# Tuning a minibinder against a death-on-curing toxin

The target is a type II toxin-antitoxin system death-on-curing family toxin from Staphylococcus hominis: MLYLKDQDIITINILVNKNFDVEANDKVVKVPTALDSVIKNVQQTIGGKLIYSSIEECAAYYLRGLSQGHIFFNGNKRTAFLGMAMFLRLNGKQLNCTNEEAYQFTKQVAENRAMKVKIIASWIKRHCK

The starting design is a 63-residue minibinder: MALDEEKAKKAYKKIEKRFGDEEEEIDFNDVLDFLMDLLITGDEEEVFEKYKKRRKKRKKKKR

In silico complex, binder last:
């Protein structure tokens, strides 16, 4: 399974905010420890077993963690969706939904801190080809 | 392998300059295709040209 690096997520955020002339990356990351937590915890194991063992569960974790973590000054929701979708592409899956469906679901995830990874993963599974 | 931030900015700045005035919401699949092409090739000019071709194809379908 191919995972995202922090550089991938930072680059996505720069693009979604159209920060083409920003000279330093540290001006976009508000909470670096929150970013690091997402990057590490998506691969977290208990007893040598991945907590998030499917592509859809890892993608769901990215969407929730990046949308709720307040990691960036701006564009957390768009960054979260594109990060999750990029992870799917890296692992041979592609979302099949409209921009509006993507926006509404990402907003729902970002605004509901109690939403479980498995619920998000089910949505992803229904919208992948 | 990781996205090259400077090359991403160069290519996407060209995309925004060429297409940003249209005010249309950019399809997230086009952005993803851009990111994947950049990751694989690392060549900002090739990525920009591929994006142009895909966007022109999509406009033809809408007409």
């Amino acid at each position: 399974m191919l995972y995202l690096k922090d550089q991938d997520i930072i680059t996505i955020n720069i693009l979604v905010n159209k920060n083409f002339d920003v000279e330093a990356n540290d001006k976009v990351v508000k909470v670096p420890t929150a970013l690091d937590s997402v990057i590490k915890n998506v691969q977290q194991t208990i007893g040598g077993k991945l907590i998030y063992s499917s592509i859809e569960e890892c993608a769901a974790y990215y969407l929730r963690g990046l949308s709720q973590g307040h990691i960036f000054f701006n564009g957390n929701k768009r960054t979260a969706f594109l990060g999750m979708a990029m992870f799917l592409r890296l692992n041979g899956k592609q979302l099949n939904c409209t921009n509006e469906e993507a926006y509404q679901f990402t907003k729902q995830v970002a605004e509901n801190r109690a939403m479980k990874v498995k619920i998000i993963a089910s949505w992803i599974k229904r919208h992948c080809k | 392998m990781a996205l090259d931030e400077e090359k991403a900015k160069k290519a996407y700045k060209k995309i925004e300059k060429r297409f940003g005035d249209e005010e249309e919401e950019i399809d997230f699949n086009d952005v993803l295709d851009f990111l994947m092409d950049l990751l694989i090739t690392g060549d900002e000019e090739e990525v920009f040209e591929k994006y142009k071709k895909r966007r022109k194809k999509r406009k033809k379908k809408k007409r």

The binder's first helix lies against the toxin's Ile14, Leu15 and Phe20. Its second helix covers a largely hydrophobic patch around toxin Leu82, Ala85 and Met86, bordered by Arg89, while its N-terminal loop meets toxin Gln7 and Asp8.

Every structure here is computed, and every binding outcome is inferred from those structures rather than measured. Each mutant is built on and compared with the baseline, the best design so far. Changes are always in the binder.

## 1. What do Phe28→Glu and Leu32→Met do?

Predicted affinity falls sharply. In the baseline's second helix, Phe28 rests against toxin Phe81, Leu95, Cys97 and Asn99, and Leu32 covers Leu82, Ala85, Met86 and Arg89. The mutant has no reliable placement. Putting a charge in Phe28's greasy niche is a plausible cause, though the changes are not separated.

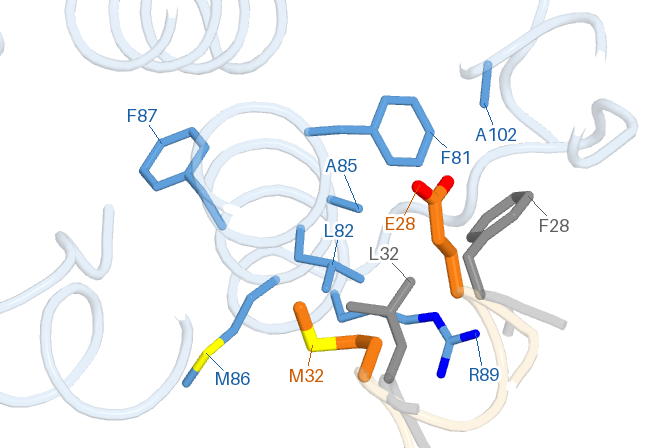
Phe28→Glu and Leu32→Met laid onto the baseline pose, with old side chains gray, new ones orange, and toxin residues including Phe81, Leu82 and Met86 blue. These views use one predicted model apiece and draw its polar contacts as dashes; a bond that most other predictions lack is treated as absent in the text.

## 2. How do Tyr12→Asn, Leu32→Tyr and Leu39→Arg fare?

This is a much poorer predicted binder, and the model cannot settle where it sits. Asn12 removes the first-helix ring that lies on toxin Leu15 and Phe20, Tyr32 may crowd the hydrophobic patch, and Arg39 adds charge where leucine grazes toxin Met86 and Leu90. Any of these could contribute.

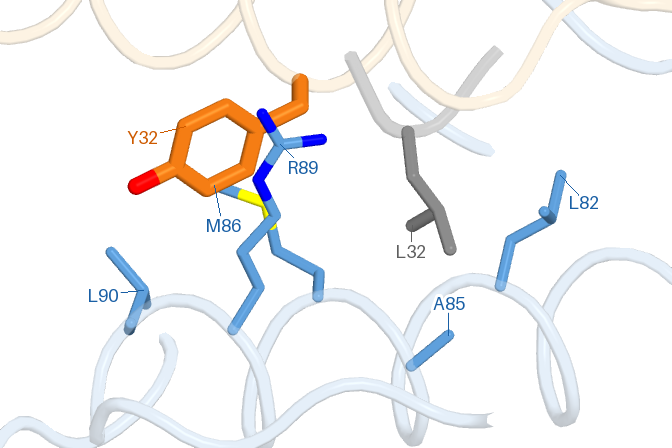
Leu32→Tyr beside toxin Leu82, Ala85, Met86 and Arg89.

## 3. What happens with Asp33→Met?

The mutant is far less likely to bind, by the model. Asp33, on the second helix, forms a salt bridge with toxin Arg89. Neutral methionine cannot replace that pairing, and no convincing complex emerges, suggesting that the charge helps anchor the helix.

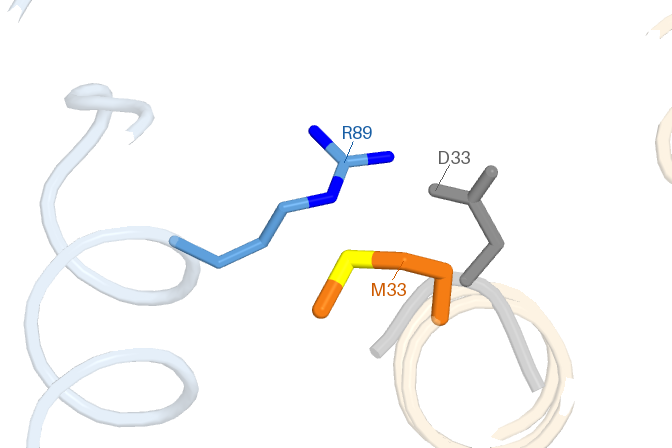
Asp33→Met beside toxin Arg89.

## 4. What about Ala2→Met with Asp27→Glu?

These loop changes are expected to hurt badly. Met2 keeps alanine's contact with toxin Gln7 and adds Lys5, while Glu27, like aspartate, only brushes toxin Asn99. Binder Phe28 loses its contact with toxin Leu95, but these small differences hardly explain so large a drop.

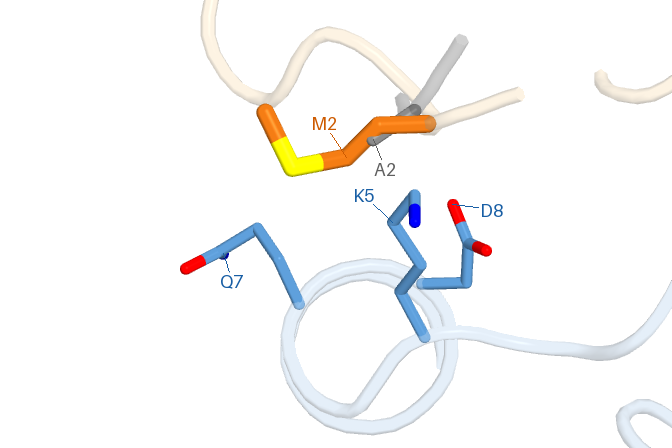
Ala2→Met near toxin Lys5, Gln7 and Asp8.

## 5. Does Leu35→Val make a difference?

Predicted affinity drops steeply. Leu35 reaches from the second helix to toxin Ile12, and with valine the binder's position becomes uncertain. Valine is still hydrophobic, but it is shorter and less comfortable in a helix, and either property could matter.

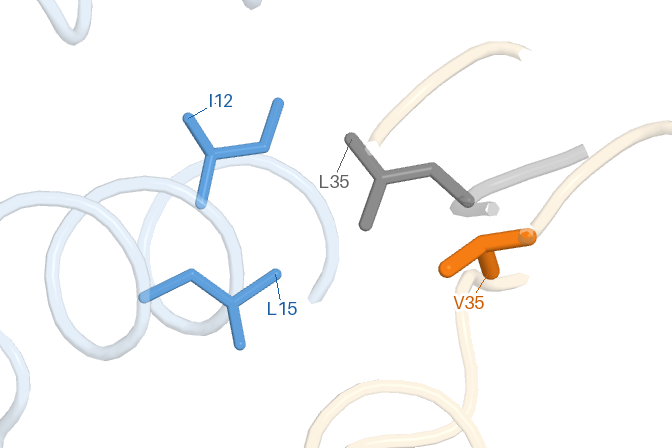
Leu35→Val near toxin Ile12 and Leu15.

## 6. What follows from Met1→Ile?

The result is a far poorer predicted binder. Met1 only skims toxin Lys5, whereas Ile1 contacts toxin Leu2 and Leu90 and makes a backbone hydrogen bond with Tyr3. Binder Ala2 gains a backbone hydrogen bond to toxin Asp8, while binder Glu25 leaves toxin Asn99. The contacts look mostly favorable and do not explain the outcome.

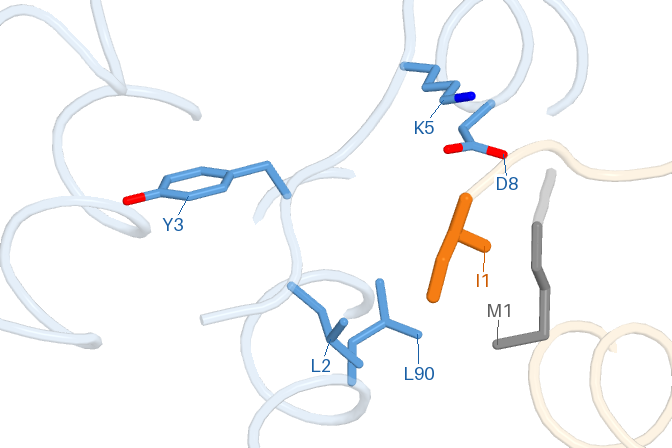
Met1→Ile among toxin Leu2, Tyr3, Lys5 and Leu90.

## 7. How does Leu32→Phe compare?

By the model, binding becomes much less likely. Leucine fits against toxin Leu82, Ala85, Met86 and Arg89, but phenylalanine yields no dependable pose. Since both are hydrophobic, the ring's size or shape is the likely problem.

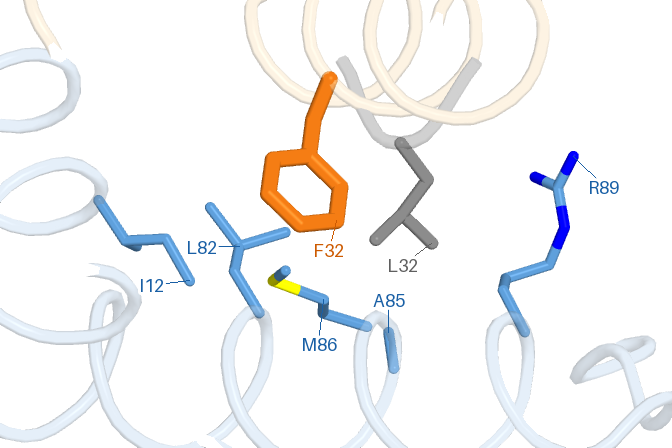
Leu32→Phe against toxin Leu82, Ala85, Met86 and Arg89.

## 8. What do Met1→Glu and Met36→Asp bring?

They bring a large fall in predicted affinity, with no clear binding mode. Met1 has little contact to lose, but Met36 on the second helix lies against toxin Arg89 and Leu90. Aspartate might attract the arginine, yet it is probably too short and polar to replace that packing. Its share of the loss is unknown.

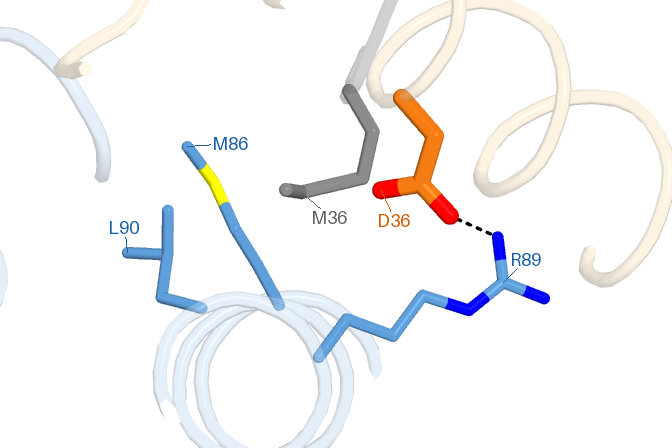
Met36→Asp near toxin Met86, Arg89 and Leu90.

## 9. What if Tyr12→Asn comes with Phe28→Leu?

The pair is expected to hurt greatly, and the complex is left poorly defined. Each helix gives up an aromatic ring, the first facing toxin Leu15 and Phe20, the second facing Phe81 and Leu95. The smaller replacements may leave either surface poorly covered.

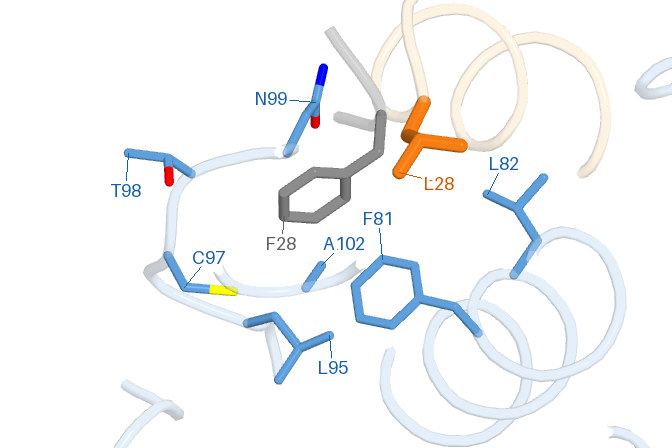
Phe28→Leu among toxin Phe81, Leu95, Cys97 and Asn99.

## 10. Where do Leu3→His, Lys13→Leu and Ile26→Asn lead?

They lead to a much poorer predicted binder that the model cannot place reliably. In the baseline, Leu3 tucks against toxin Asp8, Thr11 and Met86, Lys13 lies along toxin Phe20, and Ile26 grazes toxin Asn99. A more polar histidine may suit Leu3's niche badly, but it is not tested alone.

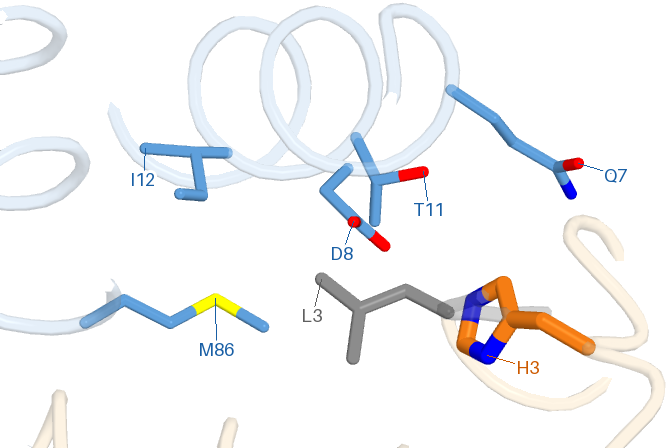
Leu3→His laid onto the baseline pose near toxin Asp8, Thr11 and Met86.

## 11. How do Leu3→Met and Leu32→Ile fare?

Predicted affinity rises, and this mutant becomes the baseline. Both side chains stay hydrophobic and keep their packing partners, although Met3 loses a backbone hydrogen bond to toxin Gln7. Elsewhere, binder Ala2 reaches toxin Lys5, Asn29 hydrogen-bonds to the backbone of toxin Leu95, and Leu35 meets toxin Met86, hinting at a snugger fit.

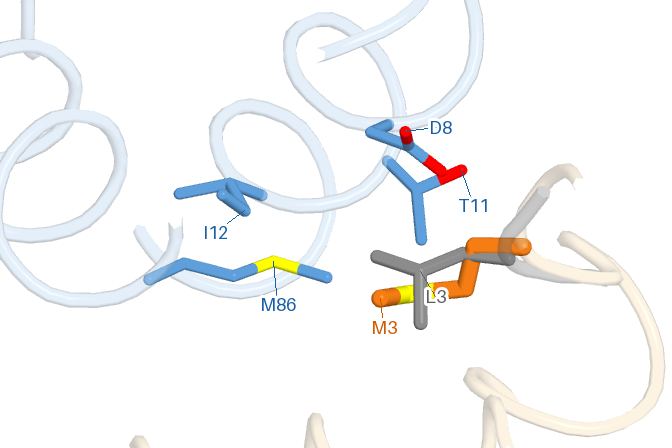
Leu3→Met near toxin Asp8, Thr11, Ile12 and Met86.

## 12. What about Glu5→Leu, Glu6→His and Asp27→Glu?

The model rates this mutant far less likely to bind and finds no trustworthy pose. In the baseline's first helix, Glu5 touches toxin Ile14 and hydrogen-bonds to Gln7 and Asn25, bonds that a leucine side chain cannot make. Glu6 and Asp27 make only glancing contact, but their changes cannot be ruled out.

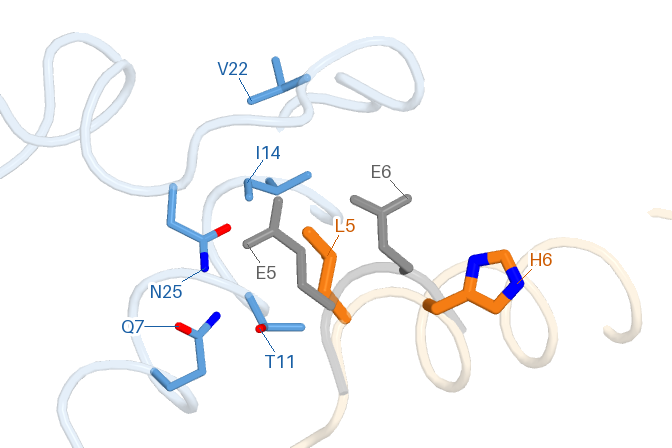
Glu5→Leu and Glu6→His near toxin Gln7, Ile14, Val22 and Asn25.

## 13. What does the reversal Met3→Leu do?

It gives a better predicted binder and a new baseline. Leu3 keeps the same packing and restores the backbone hydrogen bond to toxin Gln7, although binder Leu35 loses toxin Met86. Only Leu32→Ile now separates the baseline from the start, so isoleucine appears useful in this setting.

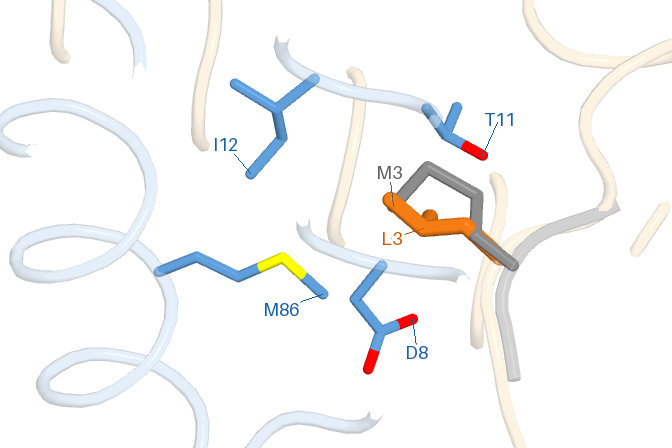
Met3→Leu beside toxin Asp8, Thr11, Ile12 and Met86.

## 14. What comes of Met1→Val, Glu5→Asp and Asp33→Gly?

Predicted affinity plunges, and the binder's placement is unresolved. Gly33 removes the salt bridge to toxin Arg89 and may loosen the helix, while the shorter Asp5 may miss toxin Ile14. Met1 is peripheral in the baseline. The loss agrees with Asp33→Met, though all three changes could play a part.

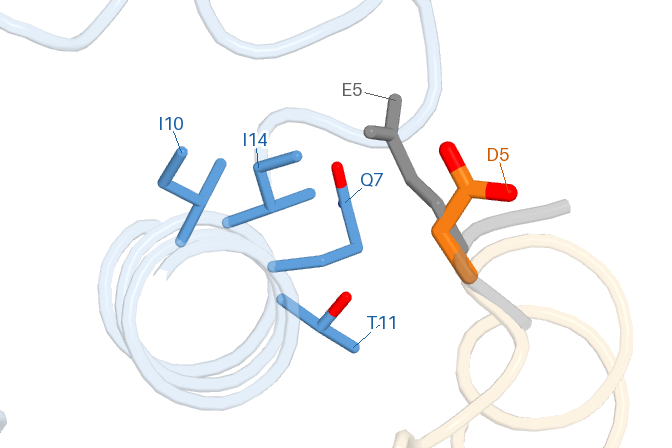
Glu5→Asp near toxin Gln7, Thr11 and Ile14.

## 15. How does Ala2→Leu compare?

This change is expected to hurt severely. Ala2 sits against toxin Lys5 and Gln7, and with leucine no credible arrangement is found. Together with the earlier mutant carrying Ala2→Met, this suggests that a small residue suits this loop position.

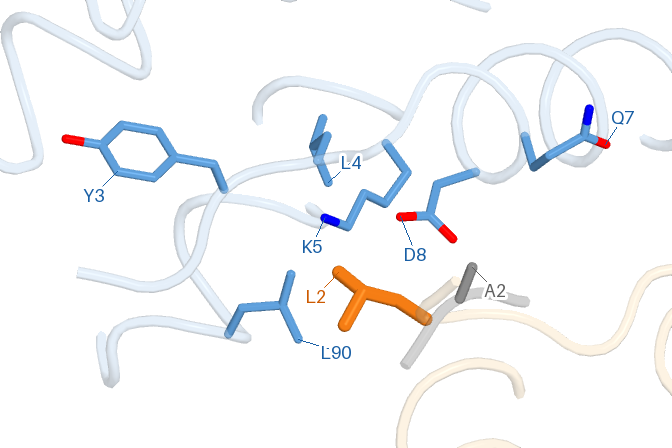
Ala2→Leu near toxin Lys5, Gln7 and Asp8.

## 16. What happens with Glu5→Gln, Tyr12→Trp and Asn29→Gln?

The mutant is more likely to bind, by the model, and all three changes enter the baseline. Gln5 still touches toxin Ile14, and Trp12 offers a broader ring to toxin Leu15 and Phe20. On the second helix, Gln29 keeps the hydrogen bonds to toxin Arg89 and the Leu95 backbone, and turns a packing contact with Gln94 into a hydrogen bond. Binder Leu35 also regains toxin Met86. No single change can claim the gain.

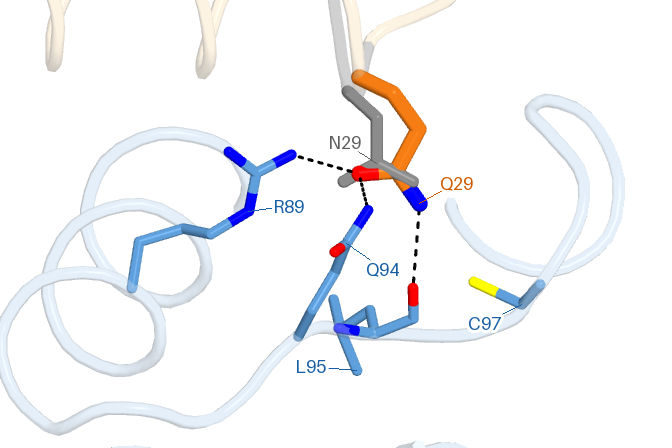
Asn29→Gln among toxin Arg89, Gln94, Leu95 and Cys97.

## 17. What does the reversal Ile32→Leu do?

Predicted affinity stays about the same, and the baseline keeps Ile32. Leucine still covers toxin Leu82, Ala85 and Met86 but loses Arg89, and binder Leu35 slips off toxin Met86. Those contacts seem dispensable here, so isoleucine's earlier advantage may depend on the surrounding sequence.

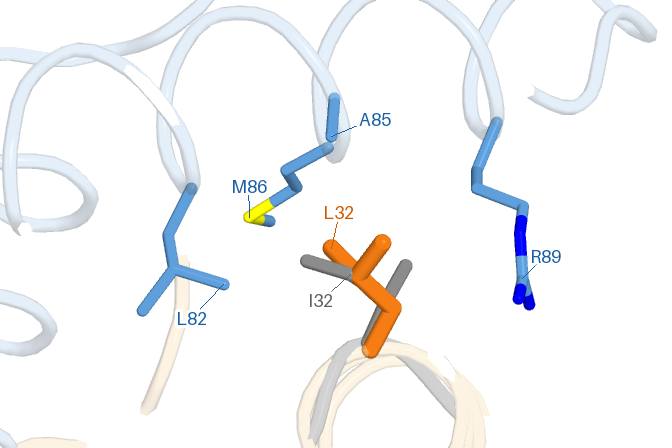
Ile32→Leu against toxin Leu82, Ala85, Met86 and Arg89.

## 18. Where do Asp4→Ser, Trp12→Tyr and Asp33→Met lead?

The mutant is a far poorer predicted binder. Met33 trades the salt bridge for packing against toxin Ala85 and Arg89, Tyr12 keeps toxin Phe20 but loses Leu15, and Ser4 brushes toxin Gln7 and Thr11 where aspartate has no steady contact. The binder shifts, bringing its Met1 onto toxin Met86 and Leu90, while its Lys9 leaves toxin Ile14 and Val22 and its Lys13 leaves Phe20. The missing salt bridge is again a suspect.

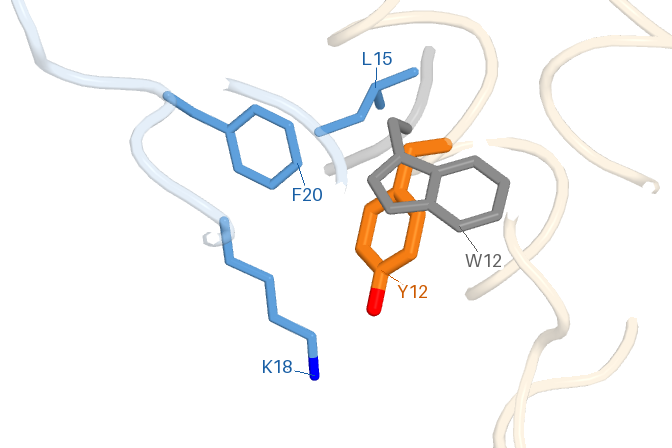
Trp12→Tyr near toxin Leu15, Lys18 and Phe20.

## What this toxin wants from a binder

The best design is mutant 16, a far better predicted binder than the start, carrying Glu5→Gln, Tyr12→Trp, Asn29→Gln and Leu32→Ile: MALDQEKAKKAWKKIEKRFGDEEEEIDFQDVIDFLMDLLITGDEEEVFEKYKKRRKKRKKKKR

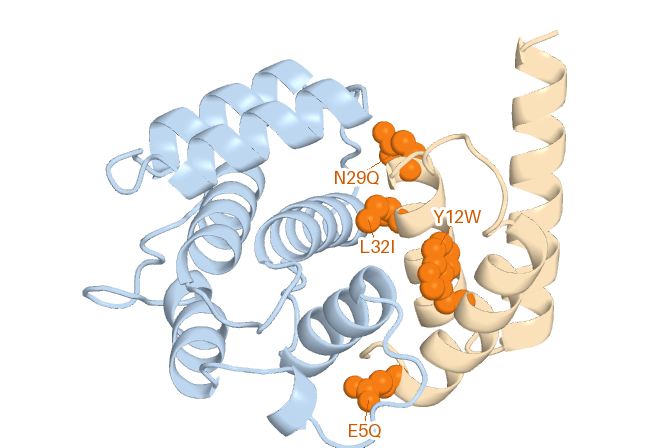
The final complex, with the toxin pale blue, the binder pale orange, and side chains that differ from the start as orange spheres.

The predictions favor a closely fitted hydrophobic face on the binder's second helix: Phe28 against toxin Phe81 and Leu95, isoleucine or leucine at 32 over toxin Leu82 and Met86, Leu35 reaching toxin Ile12, and Met36 beside toxin Leu90. At the polar rim, they favor Asp33 paired with toxin Arg89 and a hydrogen-bonding amide at 29.

On the first helix, they favor an aromatic residue at 12 over toxin Leu15 and Phe20, with Trp12, Gln5 and Gln29 supported as a set. The N-terminal loop does best with Met1, a small Ala2 and Leu3. The evidence for positions 12, 28 and 36 comes only from combined changes.

The predictions argue against a ring at 32, a shorter side chain at 35, bulk at 2 and loss of the charge at 33, and more tentatively against acidic residues at 28 or 36.